# Mutating a minibinder against a DUF4178 protein

The target is a DUF4178 domain-containing protein from Bacillota.

Target sequence: MISRKIYRGIWKEGQAADGLAALQEDSAAKQLVEEGKLMTVAAFSWQNNVFLYYECTGTEIEPALVAGTAGPYLIDWEGEAAPRKWIEMIDVFHFNEPAGYEHWLRKAAVERRGGRVAHLKREKAASYIYYHYQLQEERAFHGNKYDIIAMHENLLFGYQEFPSVVEEPVVPGRLNTTGTPVPWEDSRMDLHFQPWEDDGYLYFKPVETVFAYYIEG

Starting binder: GKATKEQKILLYSFIDFQMTKNGGSEALFLEMEKKARKAKTVEELEAVKEEFLRRLDEELAAQ

A model of the two together, with the target as the first chain:
Amino acid sequence: MISRKIYRGIWKEGQAADGLAALQEDSAAKQLVEEGKLMTVAAFSWQNNVFLYYECTGTEIEPALVAGTAGPYLIDWEGEAAPRKWIEMIDVFHFNEPAGYEHWLRKAAVERRGGRVAHLKREKAASYIYYHYQLQEERAFHGNKYDIIAMHENLLFGYQEFPSVVEEPVVPGRLNTTGTPVPWEDSRMDLHFQPWEDDGYLYFKPVETVFAYYIEG
Amino acid sequence: GKATKEQKILLYSFIDFQMTKNGGSEALFLEMEKKARKAKTVEELEAVKEEFLRRLDEELAAQ
């Protein structure tokens, strides 16, 4: 019933400022939350990248209906039947899955909805996916309920909320194995990231929030 | 000894893992991550790790 969507866009050269202004002035996301069609929607900015995170309460909503005014400022992505302004990022990790509207509705105040980015070493991307899917589907350990990490190429985008909510998953995992490393440090996730060279962050670094709208519980 | 980039990455990974698993405040995460980046010696990295664990325990106990 609740579905999470993560999209990446890239601003056309020289058009990031105009694109961000258009995105900030677009009322569609706020209106969709007011209508109860999105439980949460947030947009984030990093260099020439823009990210959308949103939670549909029913029928999945296309990103052009959430943030359509940004479209003219975004490059076209090839590789499908028609070019796309928004690339759906691949969900590669989450601790919890929604088990319905009431399960996913926030029951406590959320102080901050944040985005973060990281790069994977290209040759380690498959390994990153393998370990995280194993951890996720074995339910090997618990973590932040609303956190989700998505990937496009070797870029990771993570959505998270503060303060963290840690909850035992109510949706069963899809693996009956016990292969997740114990301790998790044996997965050597430290070897998977391409460190940032120019801003002092090691792995994930926070990115700017453009807007966030949500249904309060 | 002198802290290497790889040793800082290990501490950051450890801090990120503990925050993901146990929760804790964003302020603590950002402060500890910054101290790990600024550390110059292995001894300083160990001090950051110990400070992080103590303060995380304090935050979790206050919940």

All structures and outcomes here are computed predictions, and none has been tested by experiment.

## Helix 1 and its surroundings

The first design makes the mutation T20S in binder helix 1. T20 has no assignable contacts, because the starting binder cannot be placed reliably on the target. Computed binding goes up sharply, and this design becomes the baseline, which later designs build on and are compared with until a better one replaces it. S20 rests against target F95 and forms a backbone-to-backbone hydrogen bond with target N144. Losing threonine's methyl group probably lets the helix approach this loop.

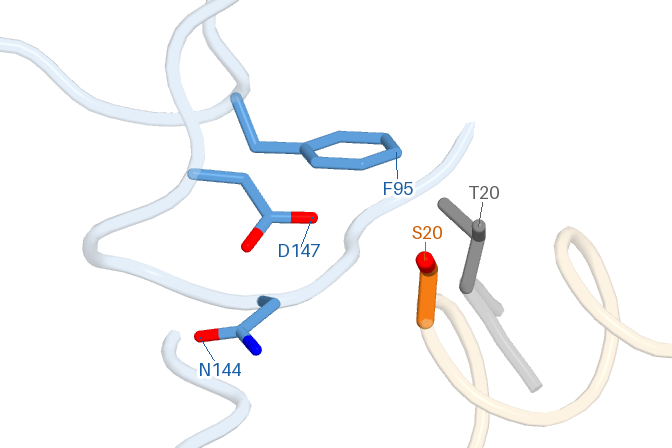
T20S near target F95, N144 and D147, with the old side chain gray, the new one orange and target residues blue. Here and below, any dashes link polar atoms that lie close in one sampled model; the text goes by what most predictions agree on, which may be fewer bonds.

F17Y adds a hydroxyl to a helix 1 ring that lies against target F141 and W184. The design is expected to be a much weaker binder. It has no dependable pose, perhaps because the site cannot accommodate an extension at the tip of a rigid ring.

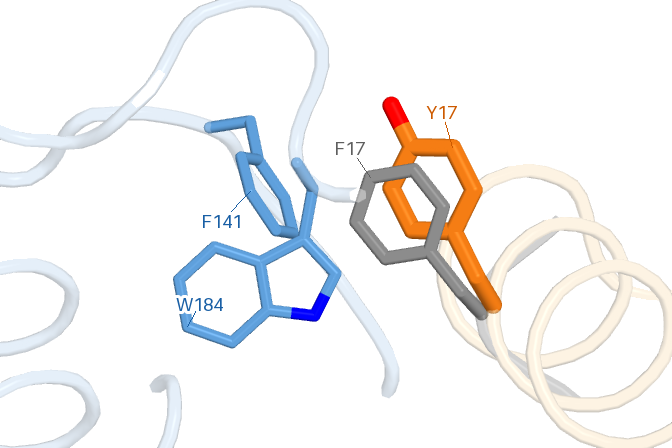
F17Y beside target F141 and W184.

M19A shortens a helix 1 side chain that only grazes target S164. The modelled interface deteriorates. A19 still grazes S164, and binder R37 gains contact with target G200, so the contacts do not explain the loss.

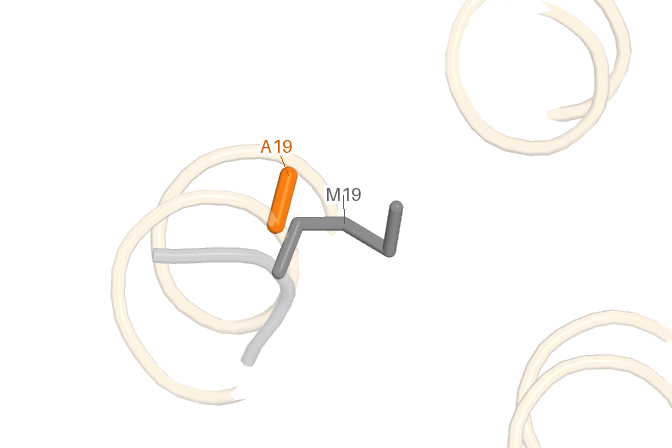
M19A, with no target residue near enough to draw.

In helix 2, E33K reverses the charge of a residue in faint contact with target Y201. Computed binding goes down steeply. No reliable placement remains, and since the original contact is so light, a change in local electrostatics is a plausible cause.

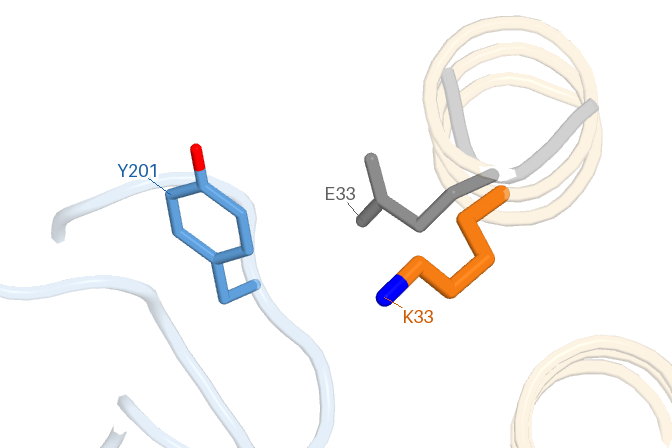
E33K beside target Y201.

G23Y puts an aromatic ring in the loop after helix 1, where glycine brushes target S164 and V166. The mutation is predicted to weaken binding greatly. The binder's position becomes uncertain: tyrosine may crowd the target, or the turn may need glycine's backbone freedom.

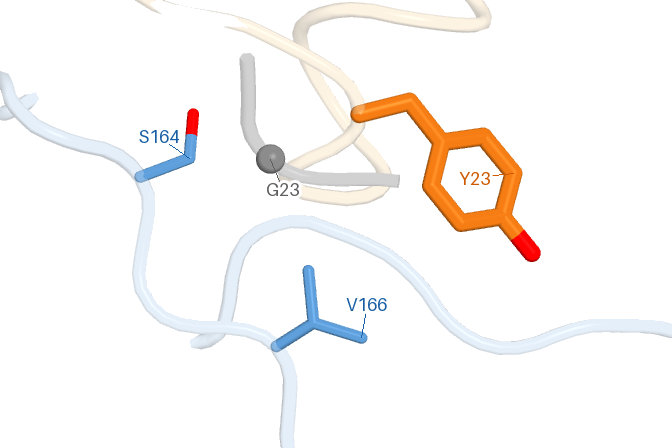
G23Y laid onto the baseline's pose, near target S164 and V166.

D16E lengthens a helix 1 acid that forms a salt bridge with target R116 and both hydrogen-bonds to and leans on target Y203. The modelled interaction gets much weaker, leaving no trustworthy pose. The charge is unchanged, which suggests that these partners need the carboxylate at aspartate's shorter reach.

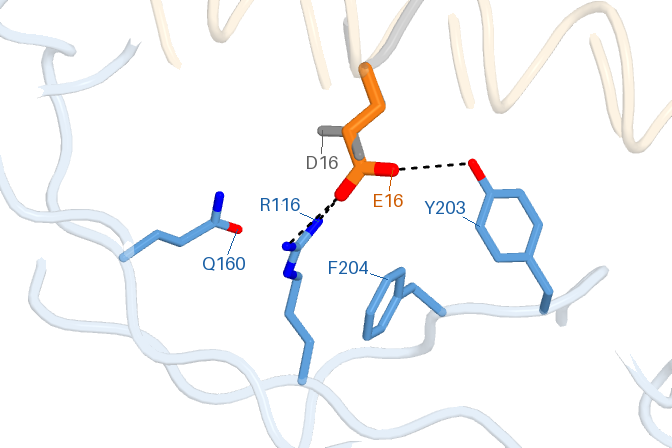
D16E among target R116, Q160, Y203 and F204.

## The surface around target L202 and Y203

The baseline still carries only T20S. I9L moves the branch of a helix 1 side chain that sits against target D190, F193 and L202. Computed binding is about the same, and I9 stays. L9 contacts target P195 and L202. Binder L10 loses target E185 and binder D16 loses its hydrogen bond to target Y203, while binder R37 gains target G200. These shifts may roughly cancel.

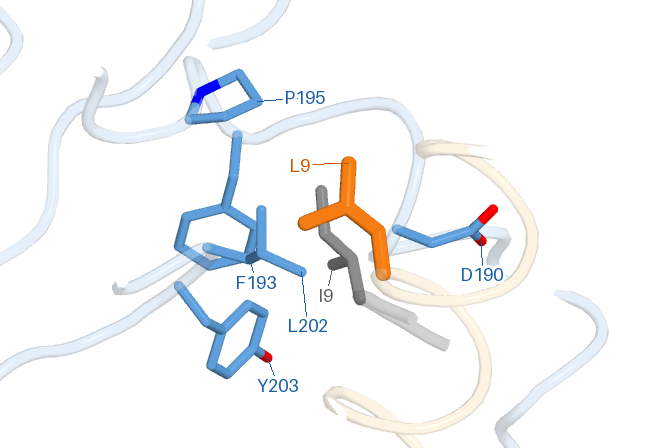
I9L among target D190, F193, P195, L202 and Y203.

I9H replaces the same isoleucine, with its contacts to target D190, F193 and L202, by a polar ring. This design is expected to be a weaker binder. H9 meets target P195, L202 and Y203, with a backbone hydrogen bond to the last, but binder S13 and D16 lose their hold on Y203. The ring seems to engage that tyrosine at its neighbours' expense.

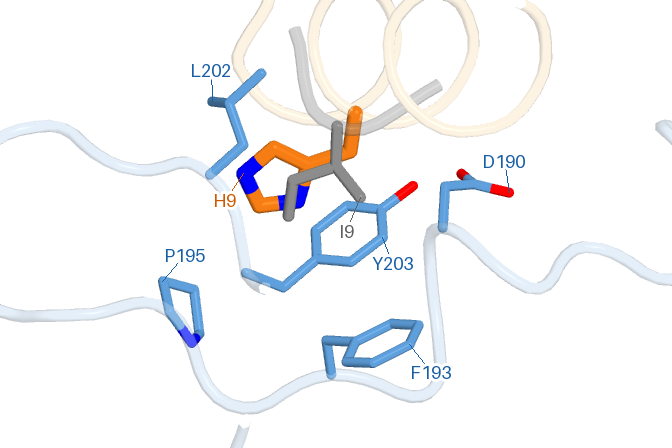
I9H among target D190, F193, P195, L202 and Y203.

K5E/R37K alters both helices. K5 in helix 1 lies against target L202, while R37 in helix 2 skims target G200 and Y201. The modelled interface deteriorates. E5 has no lasting target contact, and K37 rests on G200. Binder E6 gains a salt bridge with target R188 but nears the like-charged target D190, and binder L10 loses target E185. Losing the L202 contact may matter, though neither mutation is tested alone.

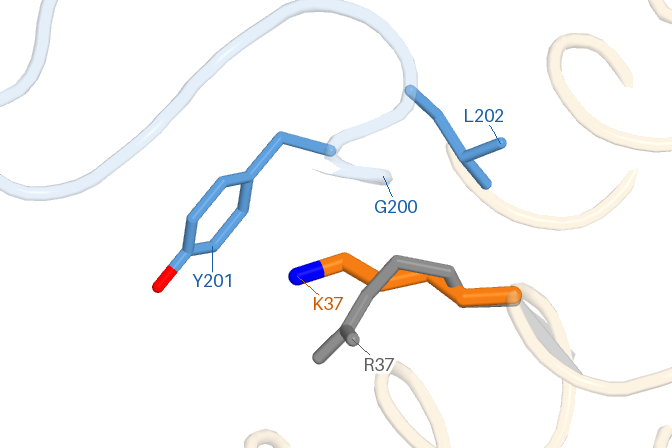
R37K near target G200, Y201 and L202.

S13I enlarges a small polar residue in helix 1 that contacts target Y203. Computed binding goes up, and S13I joins the baseline. I13 reaches target M189 and D190 as well as Y203, probably filling space that serine leaves open. Elsewhere, binder S20 trades its contact with target F95 for another hydrogen bond to the backbone of target N144, and binder R37 meets target G200.

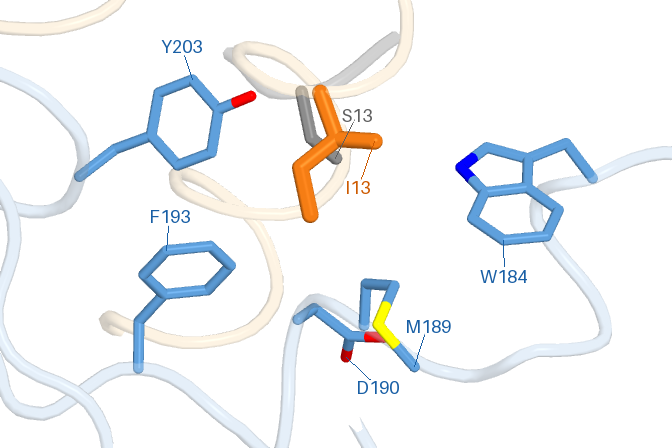
S13I among target W184, M189, D190, F193 and Y203.

## The surface around target F141 and W184

E6D/F17Q changes two helix 1 residues: E6 lightly touches target K121, D190 and L191, and F17 lies against target F141 and W184. The modelled interaction is essentially unchanged, and neither mutation is kept. D6 sits near the like charge of D190, while Q17 retains both aromatic partners. Position 17 apparently does not require a ring, although the two mutations could offset each other.

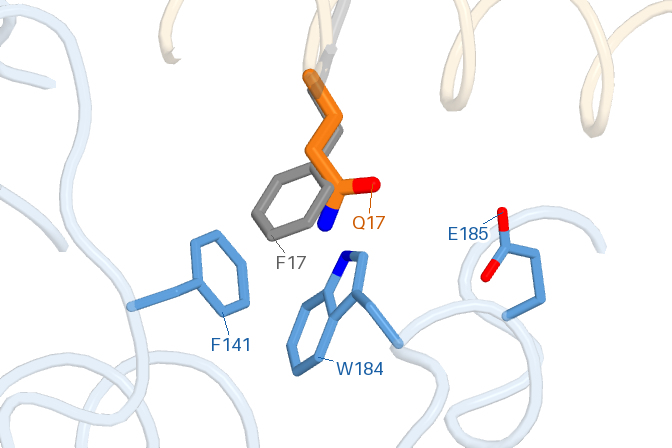
F17Q near target F141, W184 and E185.

I13F places a ring where isoleucine contacts target M189, D190 and Y203. The result is expected to be a far weaker binder. It cannot be placed with confidence. Taken with serine and isoleucine, this suggests a space that suits a medium-sized hydrophobic group but is too tight for phenylalanine.

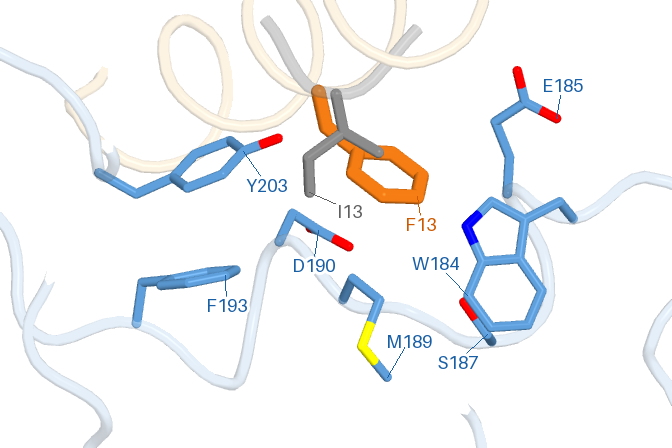
I13F with nearby target residues, including W184, M189, D190 and Y203.

F17M/K21R changes successive turns of helix 1. F17 contacts target F141 and W184, while K21 just reaches target H142, G143 and V166. The modelled interface improves, and both mutations enter the baseline. M17 keeps both aromatic partners, R21 settles against F141, and binder E33 now rests on target Y201. Flexible methionine may fit the rings more comfortably, but this design alone cannot apportion the credit.

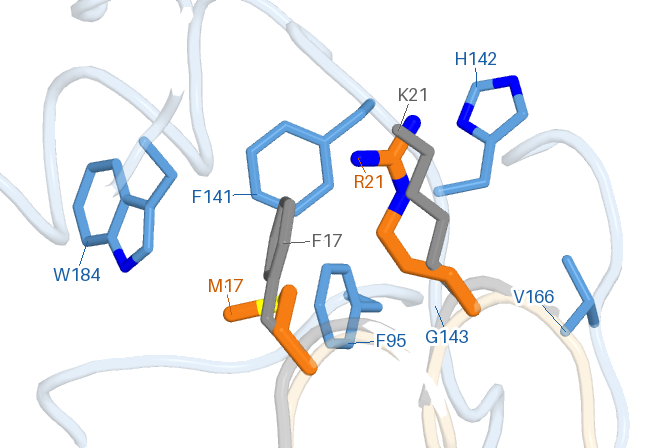
F17M/K21R with target F95, F141, H142, G143, V166 and W184.

Q18E adds a charge at a helix 1 position with no persistent target contact. Computed binding holds roughly level, so Q18 stays. E18 also has no steady partner, which probably explains the indifference, although binder E33 loses its contact with target Y201.

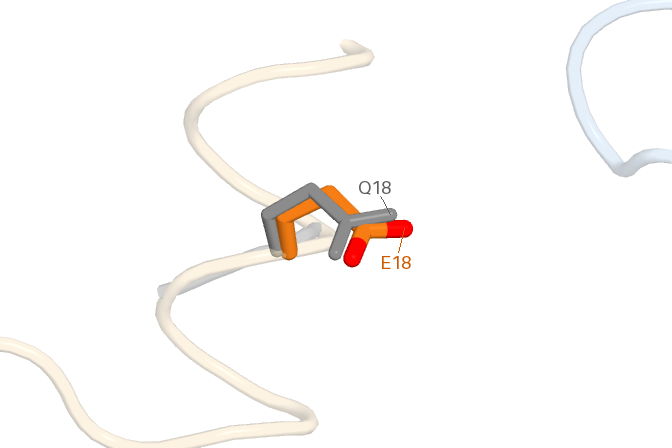
Q18E, with no target residue near enough to draw.

R21K restores lysine where arginine lies against target F141. The modelled interaction hardly changes, and the baseline keeps R21. K21 now contacts F141 too. Because M17 is still present, the comparison points to F17M as the main source of the pair's benefit.

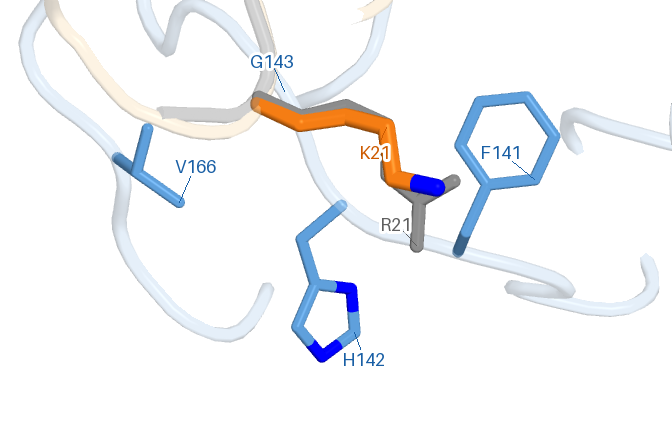
R21K near target F141, H142, G143 and V166.

## The target loop from G200 to Y203

R37H replaces a helix 2 arginine that now leans on target Y201. Predicted binding is about the same, and R37 is retained. H37 contacts target G200 and hydrogen-bonds to its backbone, while binder E33 loses Y201. One hold on the loop appears to substitute for another.

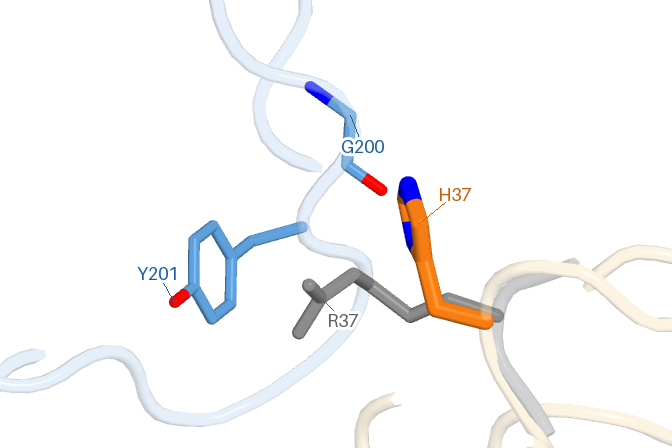
R37H beside target G200 and Y201.

Y12L removes a helix 1 ring that lies against target L202 and Y203. The mutation is predicted to strengthen binding and is carried forward. L12 contacts only Y203, while binder R37 picks up L202. The smaller side chain may let the two helices seat more closely around this loop.

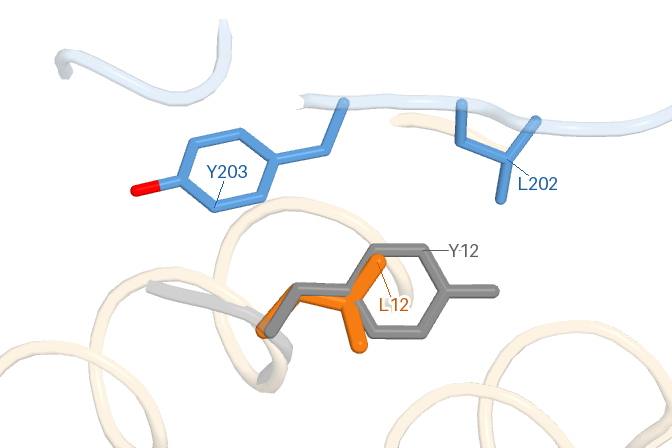
Y12L beside target L202 and Y203.

## The whole interface

The best design carries Y12L/S13I/F17M/T20S/K21R. It has a confidently predicted interface and is expected to be a much stronger binder than the start.

Final binder: GKATKEQKILLLIFIDMQMSRNGGSEALFLEMEKKARKAKTVEELEAVKEEFLRRLDEELAAQ

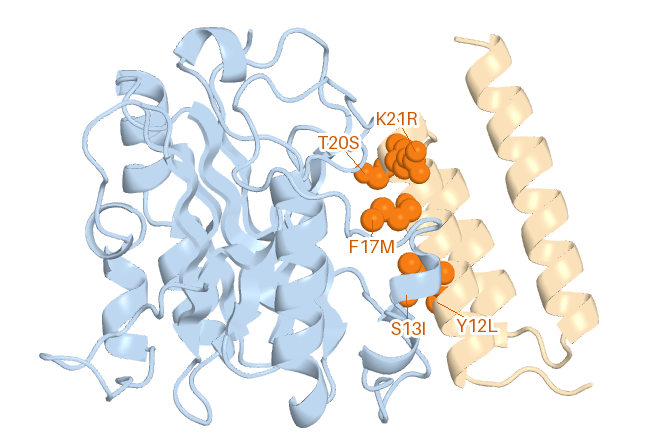
The final complex, with the target pale blue, the binder pale orange and side chains that differ from the start as orange spheres.

The predictions favor a binder whose first helix presents medium-sized hydrophobic side chains: isoleucine or leucine at 9 near target L202, leucine at 12 and isoleucine at 13 against target Y203, and methionine at 17 against target F141 and W184. They favor short polar residues alongside these, with aspartate at 16 for target R116 and Y203, and serine at 20 for the backbone of target N144.

At the edges, binder K5 and K8 lie against target L202, and binder E26 forms a salt bridge with target R112, though none is varied alone. Binder positions 18, 21 and 37 tolerate the alternatives tried. The predictions favor keeping binder M19, G23 and E33, and they argue against histidine at 9, phenylalanine at 13, glutamate at 16, tyrosine at 17 and threonine at 20. At the last three positions, even one extra methylene, hydroxyl or methyl group greatly lowers computed binding.